# Minibinder variants against a Lachnospiraceae flavodoxin-like domain-containing protein

Target sequence: MSKTVVIYKSKTGFTRRYAQWIAEETGCDLFPYEQREKVDFSRYDTVLYGGGFYAGTIGGLKWFKKKLPELSGKKTAVFATGSTPANTPEAEKAMKQNFTPEEREQLKTFYLQSGLDYEKMGGADKFLMSMFRGMMKKTEGEDSEMYRAISTSHDNSSREFLKELFDWLKNG

Starting binder: SDEERRELAEEIGRDAFRLARRFRRAGGSVDDPEALDRVIDRYVDARLARFDPELYRAVLAAI

Here is the predicted structure of the unmutated complex.
């Protein structure tokens, strides 16, 4: 019964893809967020939650944080997917603002570079992204790196970004 | 500050919801880039002068 579970919330598919790659590598059980209440945590030694970034927050994270008292003594991590390049101050700040220092002592965190898929966004999400682009255009200009990065769909996801997470799973 | 970033992100989210509803009720489509751009430009012109570009950049980093 030394087992791993991944629970994930994915709006446009990037978080689901990373969760599936973790399952292919480890044989873990997978639960989409909609089935989160079916999870029996007593069956697992290792628990991962995955969510995408949405306007500064990791989707579904509040629910997962409410489960942390049940997870005492278990190996626990959160992974988050976002379009911001990995290993940048911006990605680090985004991760840091989602957790208190106390939570970071109980949780390992991983940032997984992904992308933007406008074709899979709902209309409200498309509108929000248009507002961000308009703000970036006015503040940084059309030639800015950030404006160009958020102006088209792209996919920078890669199994390579999971290396640290896989190493972490093996160490315990 | 982290507090200012959260407040800005929440304000942008609320505005996006309200404007998206009004835009759709007026017959707009997010797949019509010219109509969408006009609404966005007015919002940005009305709102963004109050916000520091680095604060806005930090909010965008969380997409």
């Amino acid at each position: 019964m030394s087992k791993t579970v991944v629970i994930y919330k994915s709006k446009t598919g990037f978080t689901r893809r990373y969760a599936q790659w973790i399952a292919e590598e480890t044989g873990c059980d997978l639960f989409p967020y909609e089935q989160r209440e079916k999870v029996d945590f007593s069956r697992y030694d290792t628990v991962l939650y995955g969510g995408g970034f949405y306007a500064g927050t990791i989707g579904g994270l509040k629910w997962f944080k409410k489960k942390l008292p049940e997870l005492s003594g278990k190996k626990t991590a959160v992974f988050a997917t976002g379009s911001t390049p990995a290993n940048t101050p911006e990605a680090e700040k985004a991760m840091k603002q989602n957790f208190t220092p106390e939570e970071r002592e109980q949780l390992k965190t991983f940032y997984l570079q992904s992308g933007l898929d406008y074709e899979k966004m709902g209309g409200a999400d498309k509108f929000l992204m248009s507002m961000f682009r308009g703000m970036m255009k006015k503040t940084e200009g059309e030639d800015s790196e950030m404006y160009r990065a958020i102006s088209t769909s792209h996919d920078n996801s890669s199994r390579e970004f999971l290396k640290e997470l896989f190493d972490w799973l093996k160490n315990g | 500050s982290d507090e200012e970033r959260r407040e800005l992100a929440e304000e942008i989210g609320r505005d996006a919801f309200r404007l998206a509803r009004r835009f759709r009720r007026a017959g707009g489509s997010v797949d019509d880039p010219e109509a969408l751009d006009r609404v966005i430009d007015r919002y940005v012109d009305a709102r963004l002068a109050r916000f520091d570009p680095e604060l806005y950049r930090a909010v965008l980093a969380a997409i």

All structures and binding outcomes here were predicted computationally, and none was measured in an assay.

1. Swapping in L60M left a weaker predicted binder. Leu60, in the binder's third helix, had rested against target Phe132 and Met136. The methionine variant could not be placed reliably, so its contacts were unknown; a longer, more flexible chain may have suited this hydrophobic patch less well. The starting sequence remained the working design.

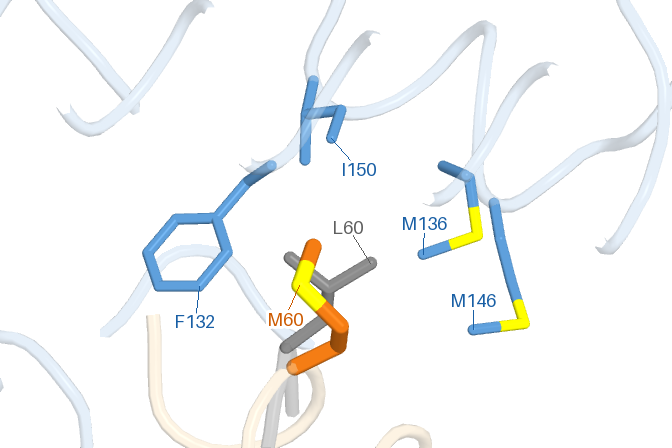
L60M near target Phe132, Met136, Met146 and Ile150, with the old side chain gray, the new one orange and target residues blue. In every panel, a dashed line is a polar contact in that particular model; the discussion ignores those that don't recur across predictions.

2. With V30Y, predicted binding deteriorated, and the mutation was dropped. Val30, in a binder loop, had only grazed target Gly123, Lys126 and Phe127. Tyrosine may have been too bulky there, but the modelled complex was too uncertain to tell.

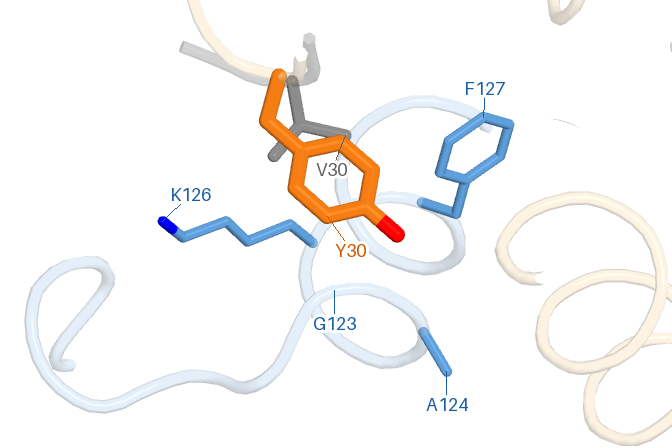
V30Y near target Gly123, Ala124, Lys126 and Phe127.

3. In the A9S/A20Y variant, the binder's predicted hold was far stronger. Both positions lie in helix 1. Ala9 had brushed target Ala55, whereas serine hydrogen-bonded to the Ala55 backbone and to Gln97 and lay against Gly56. Tyr20 kept alanine's contact with target Phe127 and extended to Gly123 and Ala124. The hydrogen bonds, the broader packing or both could have contributed. This variant became the working design.

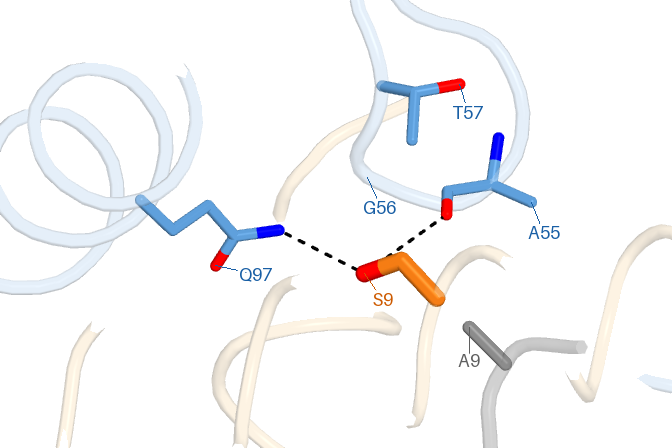
A9S beside target Ala55, Gly56, Thr57 and Gln97.

4. For R57N, the binding prediction was essentially unchanged. Arg57 in binder helix 3 had formed a salt bridge with target Glu140; asparagine instead touched and hydrogen-bonded to target Thr139. One polar contact apparently made up for the other. Arg57 was retained.

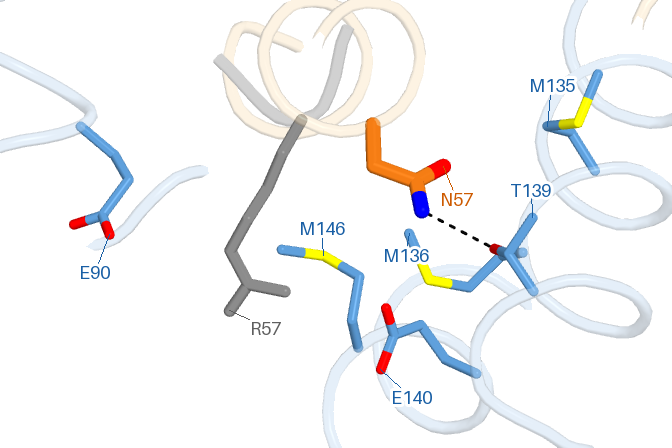
R57N with target Glu90, Met136, Thr139 and Glu140.

5. Y20W was a predicted setback. Tryptophan covered the same target residues as tyrosine, Gly123, Ala124 and Phe127, and added a hydrogen bond to the Gly123 backbone. Elsewhere, binder Phe51 lost contact with target Met135. The local contacts did not explain the decline, and Tyr20 stayed.

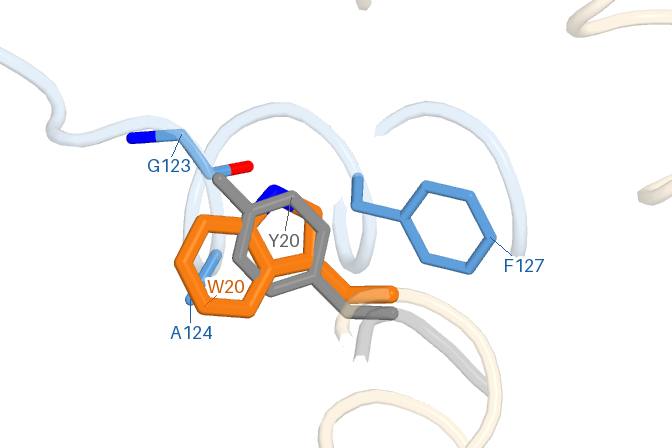
Y20W beside target Gly123, Ala124 and Phe127.

6. Variant I40V showed no real change in computed affinity. Ile40 in binder helix 2 had touched target Phe127, Ser130 and Met131, and valine, one carbon smaller, reached only the last two. A modest trim that preserved the branched shape seemed tolerable, but it was not carried forward.

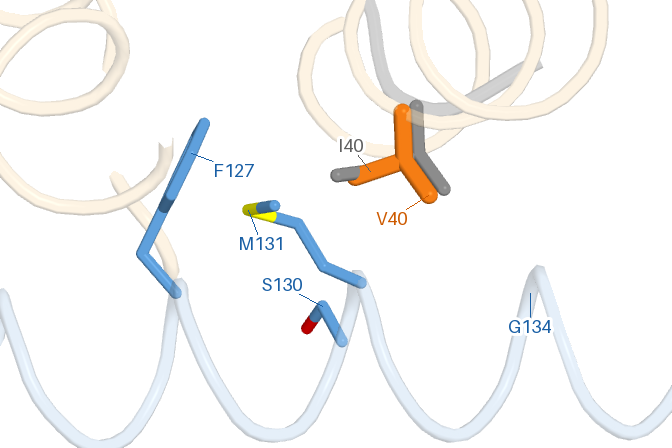
I40V with target Phe127, Ser130, Met131 and Gly134.

7. Introducing V44A/D45L left a far weaker predicted binder. In helix 2, Val44 had sat against target Gly134, Met135 and Lys138, while Asp45 paired with the charge of that lysine. The variant had no dependable bound structure and was discarded. Reduced packing, the missing charge or both may have been responsible.

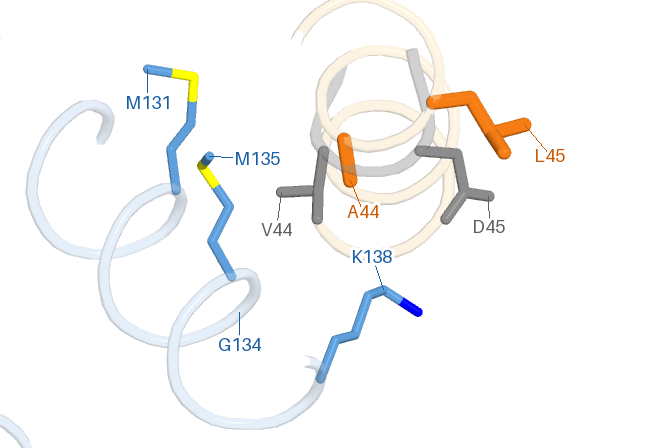
V44A/D45L near target Met131, Gly134, Met135 and Lys138.

8. With I63L, predicted binding held steady. The binder's terminal isoleucine had contacted target Leu116, Met129, Phe132 and Ile150. Leucine kept Met129 and Phe132, and its backbone hydrogen-bonded to target Ser83, perhaps offsetting the lost hydrophobic contacts. The working design kept Ile63.

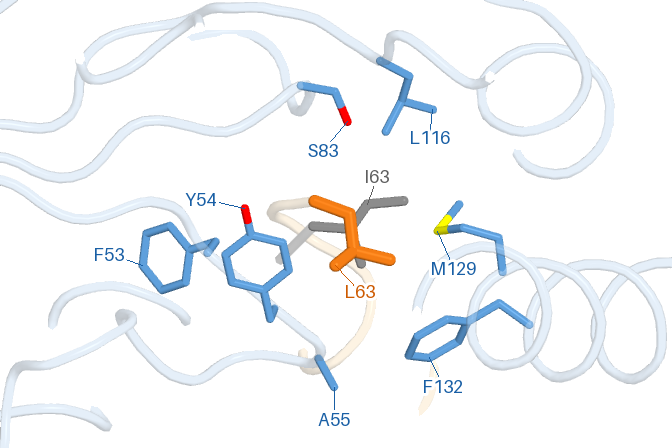
I63L among target Phe53, Ser83, Leu116, Met129 and Phe132.

9. In the L19E variant, the modelled hold on the target was stronger. Leu19 in binder helix 1 had touched target Phe127, and glutamate reached both Phe127 and Met131. It formed no salt bridge with the target, so its methylene groups may have supplied packing while the carboxylate stayed solvated. Elsewhere, binder Asp2 gained a salt bridge with target Lys96, which could also have helped. L19E joined the working design.

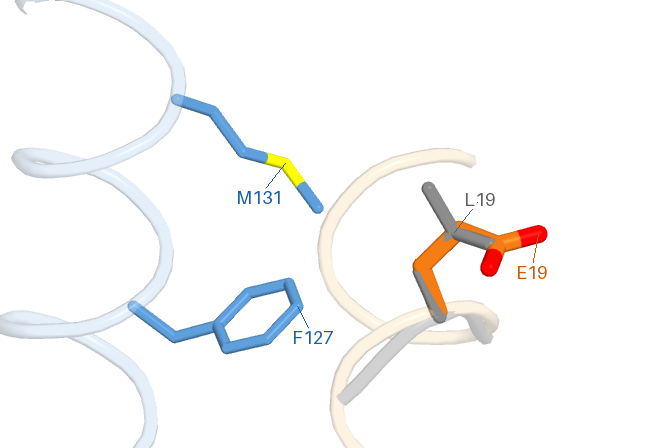
L19E beside target Phe127 and Met131.

10. For L60V, the binding prediction improved greatly. Valine kept leucine's contacts with target Phe132 and Met136 and added Met146 and Ile150, while binder Arg57 gained a salt bridge with target Glu90. A smaller residue reaching more of the target suggested that helix 3 had settled closer, which would also fit the decline with the longer methionine in step 1. The mutation was carried forward.

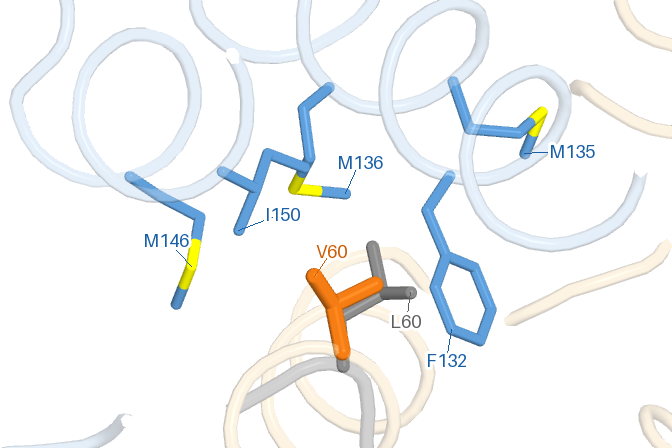
L60V among target Phe132, Met136, Met146 and Ile150.

11. E19D/R47F was a large predicted setback and was dropped. The shorter Asp19 still touched target Phe127, and Phe47 in binder helix 2 pressed against target Met135, which arginine had only skimmed. However, binder Ala16, Tyr43 and Tyr56 lost contacts with target Met131, Met135 and Phe132, respectively. The surrounding packing appeared disturbed, though neither mutation could be singled out.

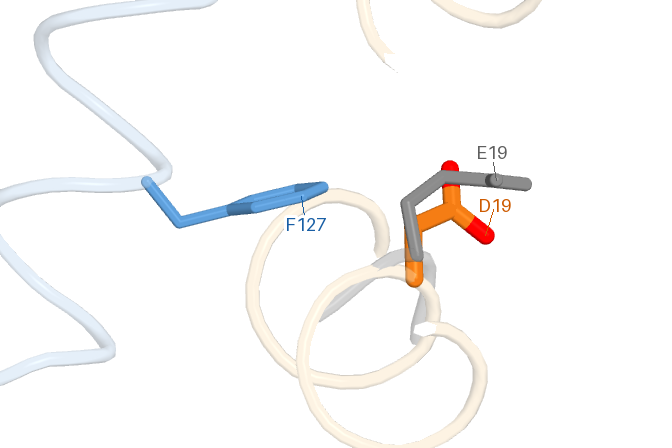
E19D beside target Phe127.

12. Variant I40F showed a loss in computed affinity. Phenylalanine gave up isoleucine's contacts with target Phe127, Ser130 and Met131 and met only Gly134. Since valine had been tolerated, the ring probably did not fit a space suited to a branched aliphatic chain. Ile40 stayed.

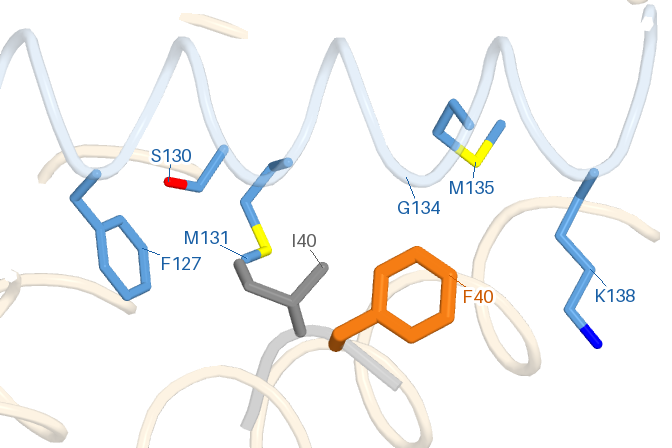
I40F with target Phe127, Ser130, Met131 and Gly134.

13. Swapping in R47A left an about equally good predicted binder. Alanine lay against target Met135, where arginine had made marginal contact, although binder Tyr43 lost its own contact with that methionine. The long, charged side chain seemed dispensable, but the working design was left unchanged.

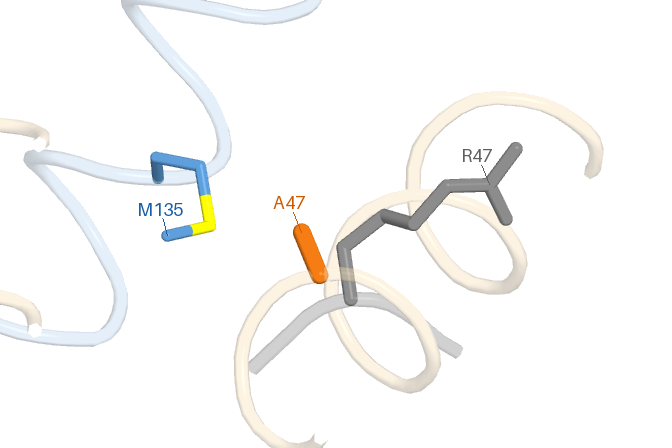
R47A beside target Met135.

14. With V59L, predicted binding deteriorated sharply. Val59 in binder helix 3 had rested on target Ala55, whereas leucine met target Phe132 instead. Binder Arg5 also lost its contacts with target Lys93 and Gln97, including the hydrogen bond to the latter. The longer side chain may have shifted how helix 1 sat on the target. Val59 was kept.

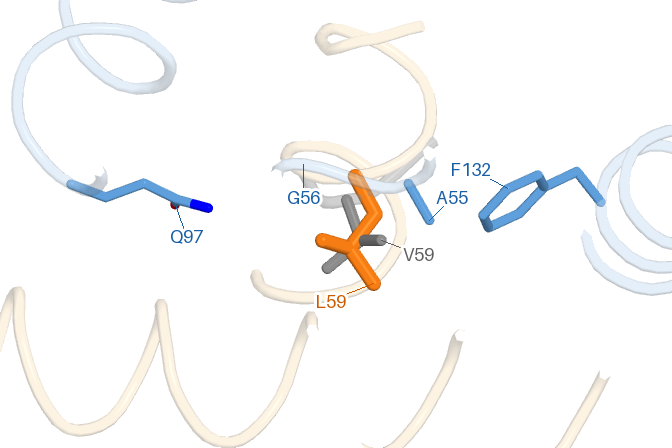
V59L with target Ala55, Gly56, Gln97 and Phe132.

15. In the Y56I variant, the binder's predicted hold was weaker. Tyr56 in helix 3 had spanned target Phe132, Met135 and Met136, and isoleucine reached only Met135. Aromatic rings pack well against methionine and phenylalanine, so losing that broad face was a likely cause. The mutation was set aside.

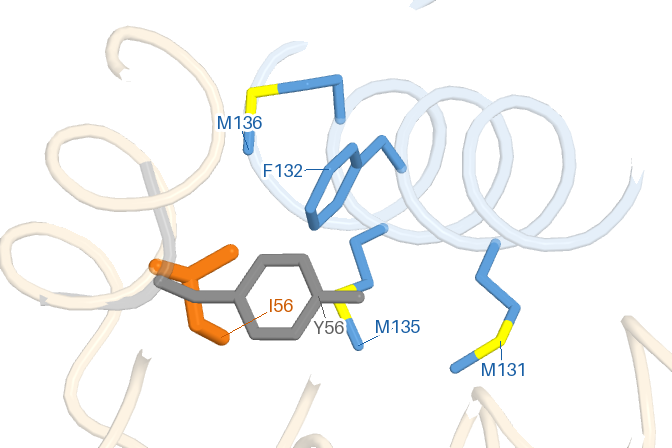
Y56I near target Met131, Phe132, Met135 and Met136.

16. For Y56L, the binding prediction weakened relative to the working design. Leucine retained target Met135 and Met136 but missed Phe132, and binder Ser9 lost its hydrogen bond to target Gln97. Hydrophobicity alone apparently could not replace the shape and reach of tyrosine, which was retained.

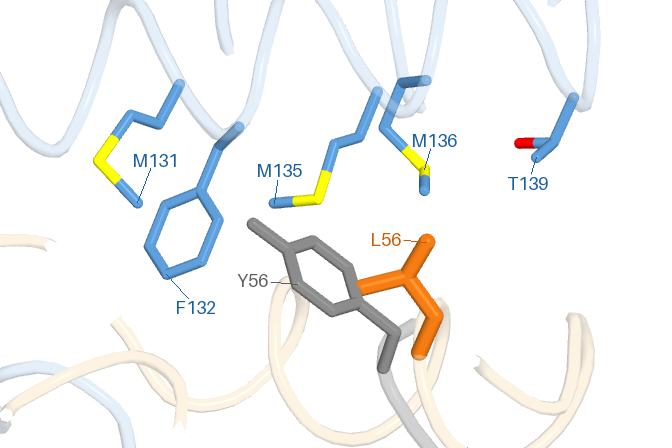
Y56L near target Phe132, Met135, Met136 and Thr139.

17. Y43V/V59F was a predicted setback. Tyr43 in binder helix 2 had covered target Met131 and Met135, and valine kept only Met131. Despite its size, Phe59 merely brushed target Ala55 and Gly56, where valine had sat against Ala55. Either loss of packing could have mattered, and neither mutation was kept.

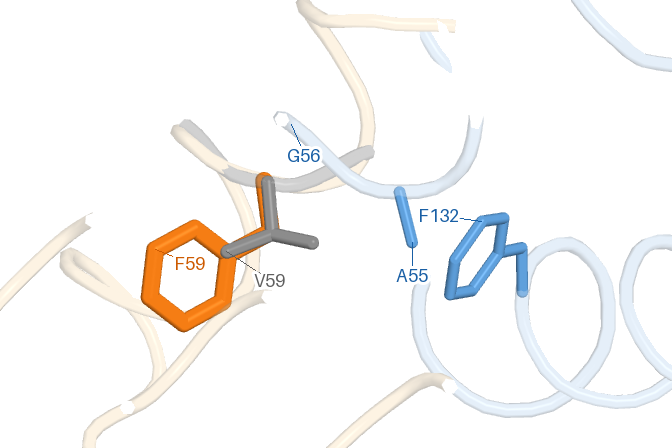
V59F with target Ala55, Gly56 and Phe132.

18. Variant Y56R showed a large loss in computed affinity and was dropped. Arginine kept target Met135 but lost Phe132 and Met136. Binder Arg57 also lost its salt bridge with target Glu90, and binder Val60 its contact with target Ile150. Placing a charge on this hydrophobic surface probably added to the cost of removing the ring.

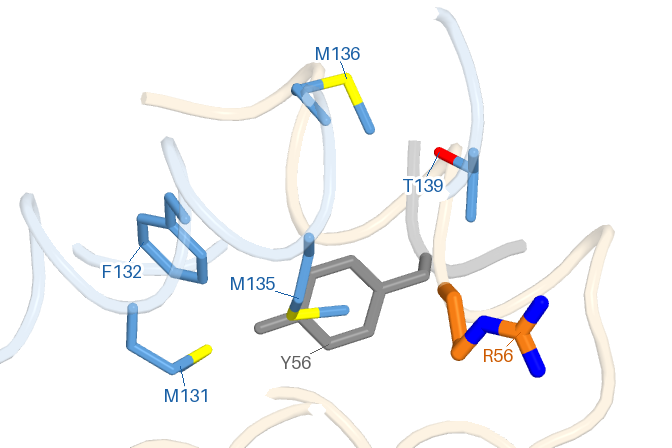
Y56R near target Met131, Phe132, Met135 and Met136.

The best design overall was the working design from step 10, carrying A9S/L19E/A20Y/L60V. It was predicted to bind far better than the start, and its interface was modelled with confidence.

Final binder: SDEERRELSEEIGRDAFREYRRFRRAGGSVDDPEALDRVIDRYVDARLARFDPELYRAVVAAI

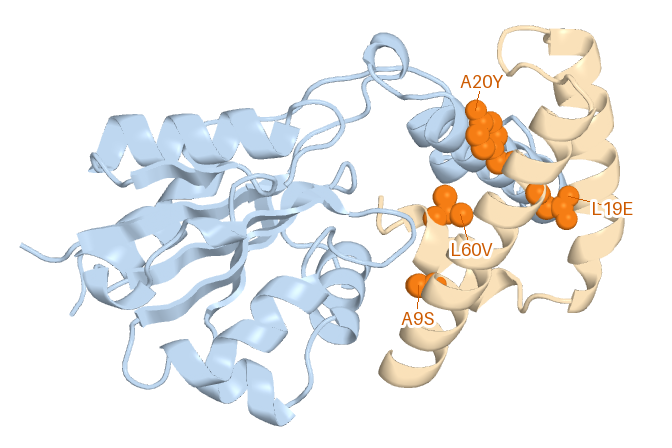
The final complex, with the target pale blue, the binder pale orange and side chains that differ from the start as orange spheres.

The predictions favored a binder that covered the target's hydrophobic stretch of Phe127, Met131, Phe132, Met135 and Met136 with closely fitting side chains. In binder helix 3, that meant aromatic tyrosine at 56 and compact valines at 59 and 60, followed by isoleucine or leucine at 63. Helix 2 did best with isoleucine or valine at 40 and with Tyr43, Val44 and Asp45 left in place, although those three were changed only in double mutants.

In helix 1, the predictions favored glutamate at 19 and the pair of Ser9 and Tyr20, the serine hydrogen-bonding to target Ala55 and Gln97 and the tyrosine lying over target Gly123, Ala124 and Phe127. Binder positions 47 and 57 tolerated alanine and asparagine, respectively. The changes to avoid, as modelled, were larger side chains at 30, 40, 59 and 60, tryptophan at 20, and aliphatic residues or especially arginine at 56.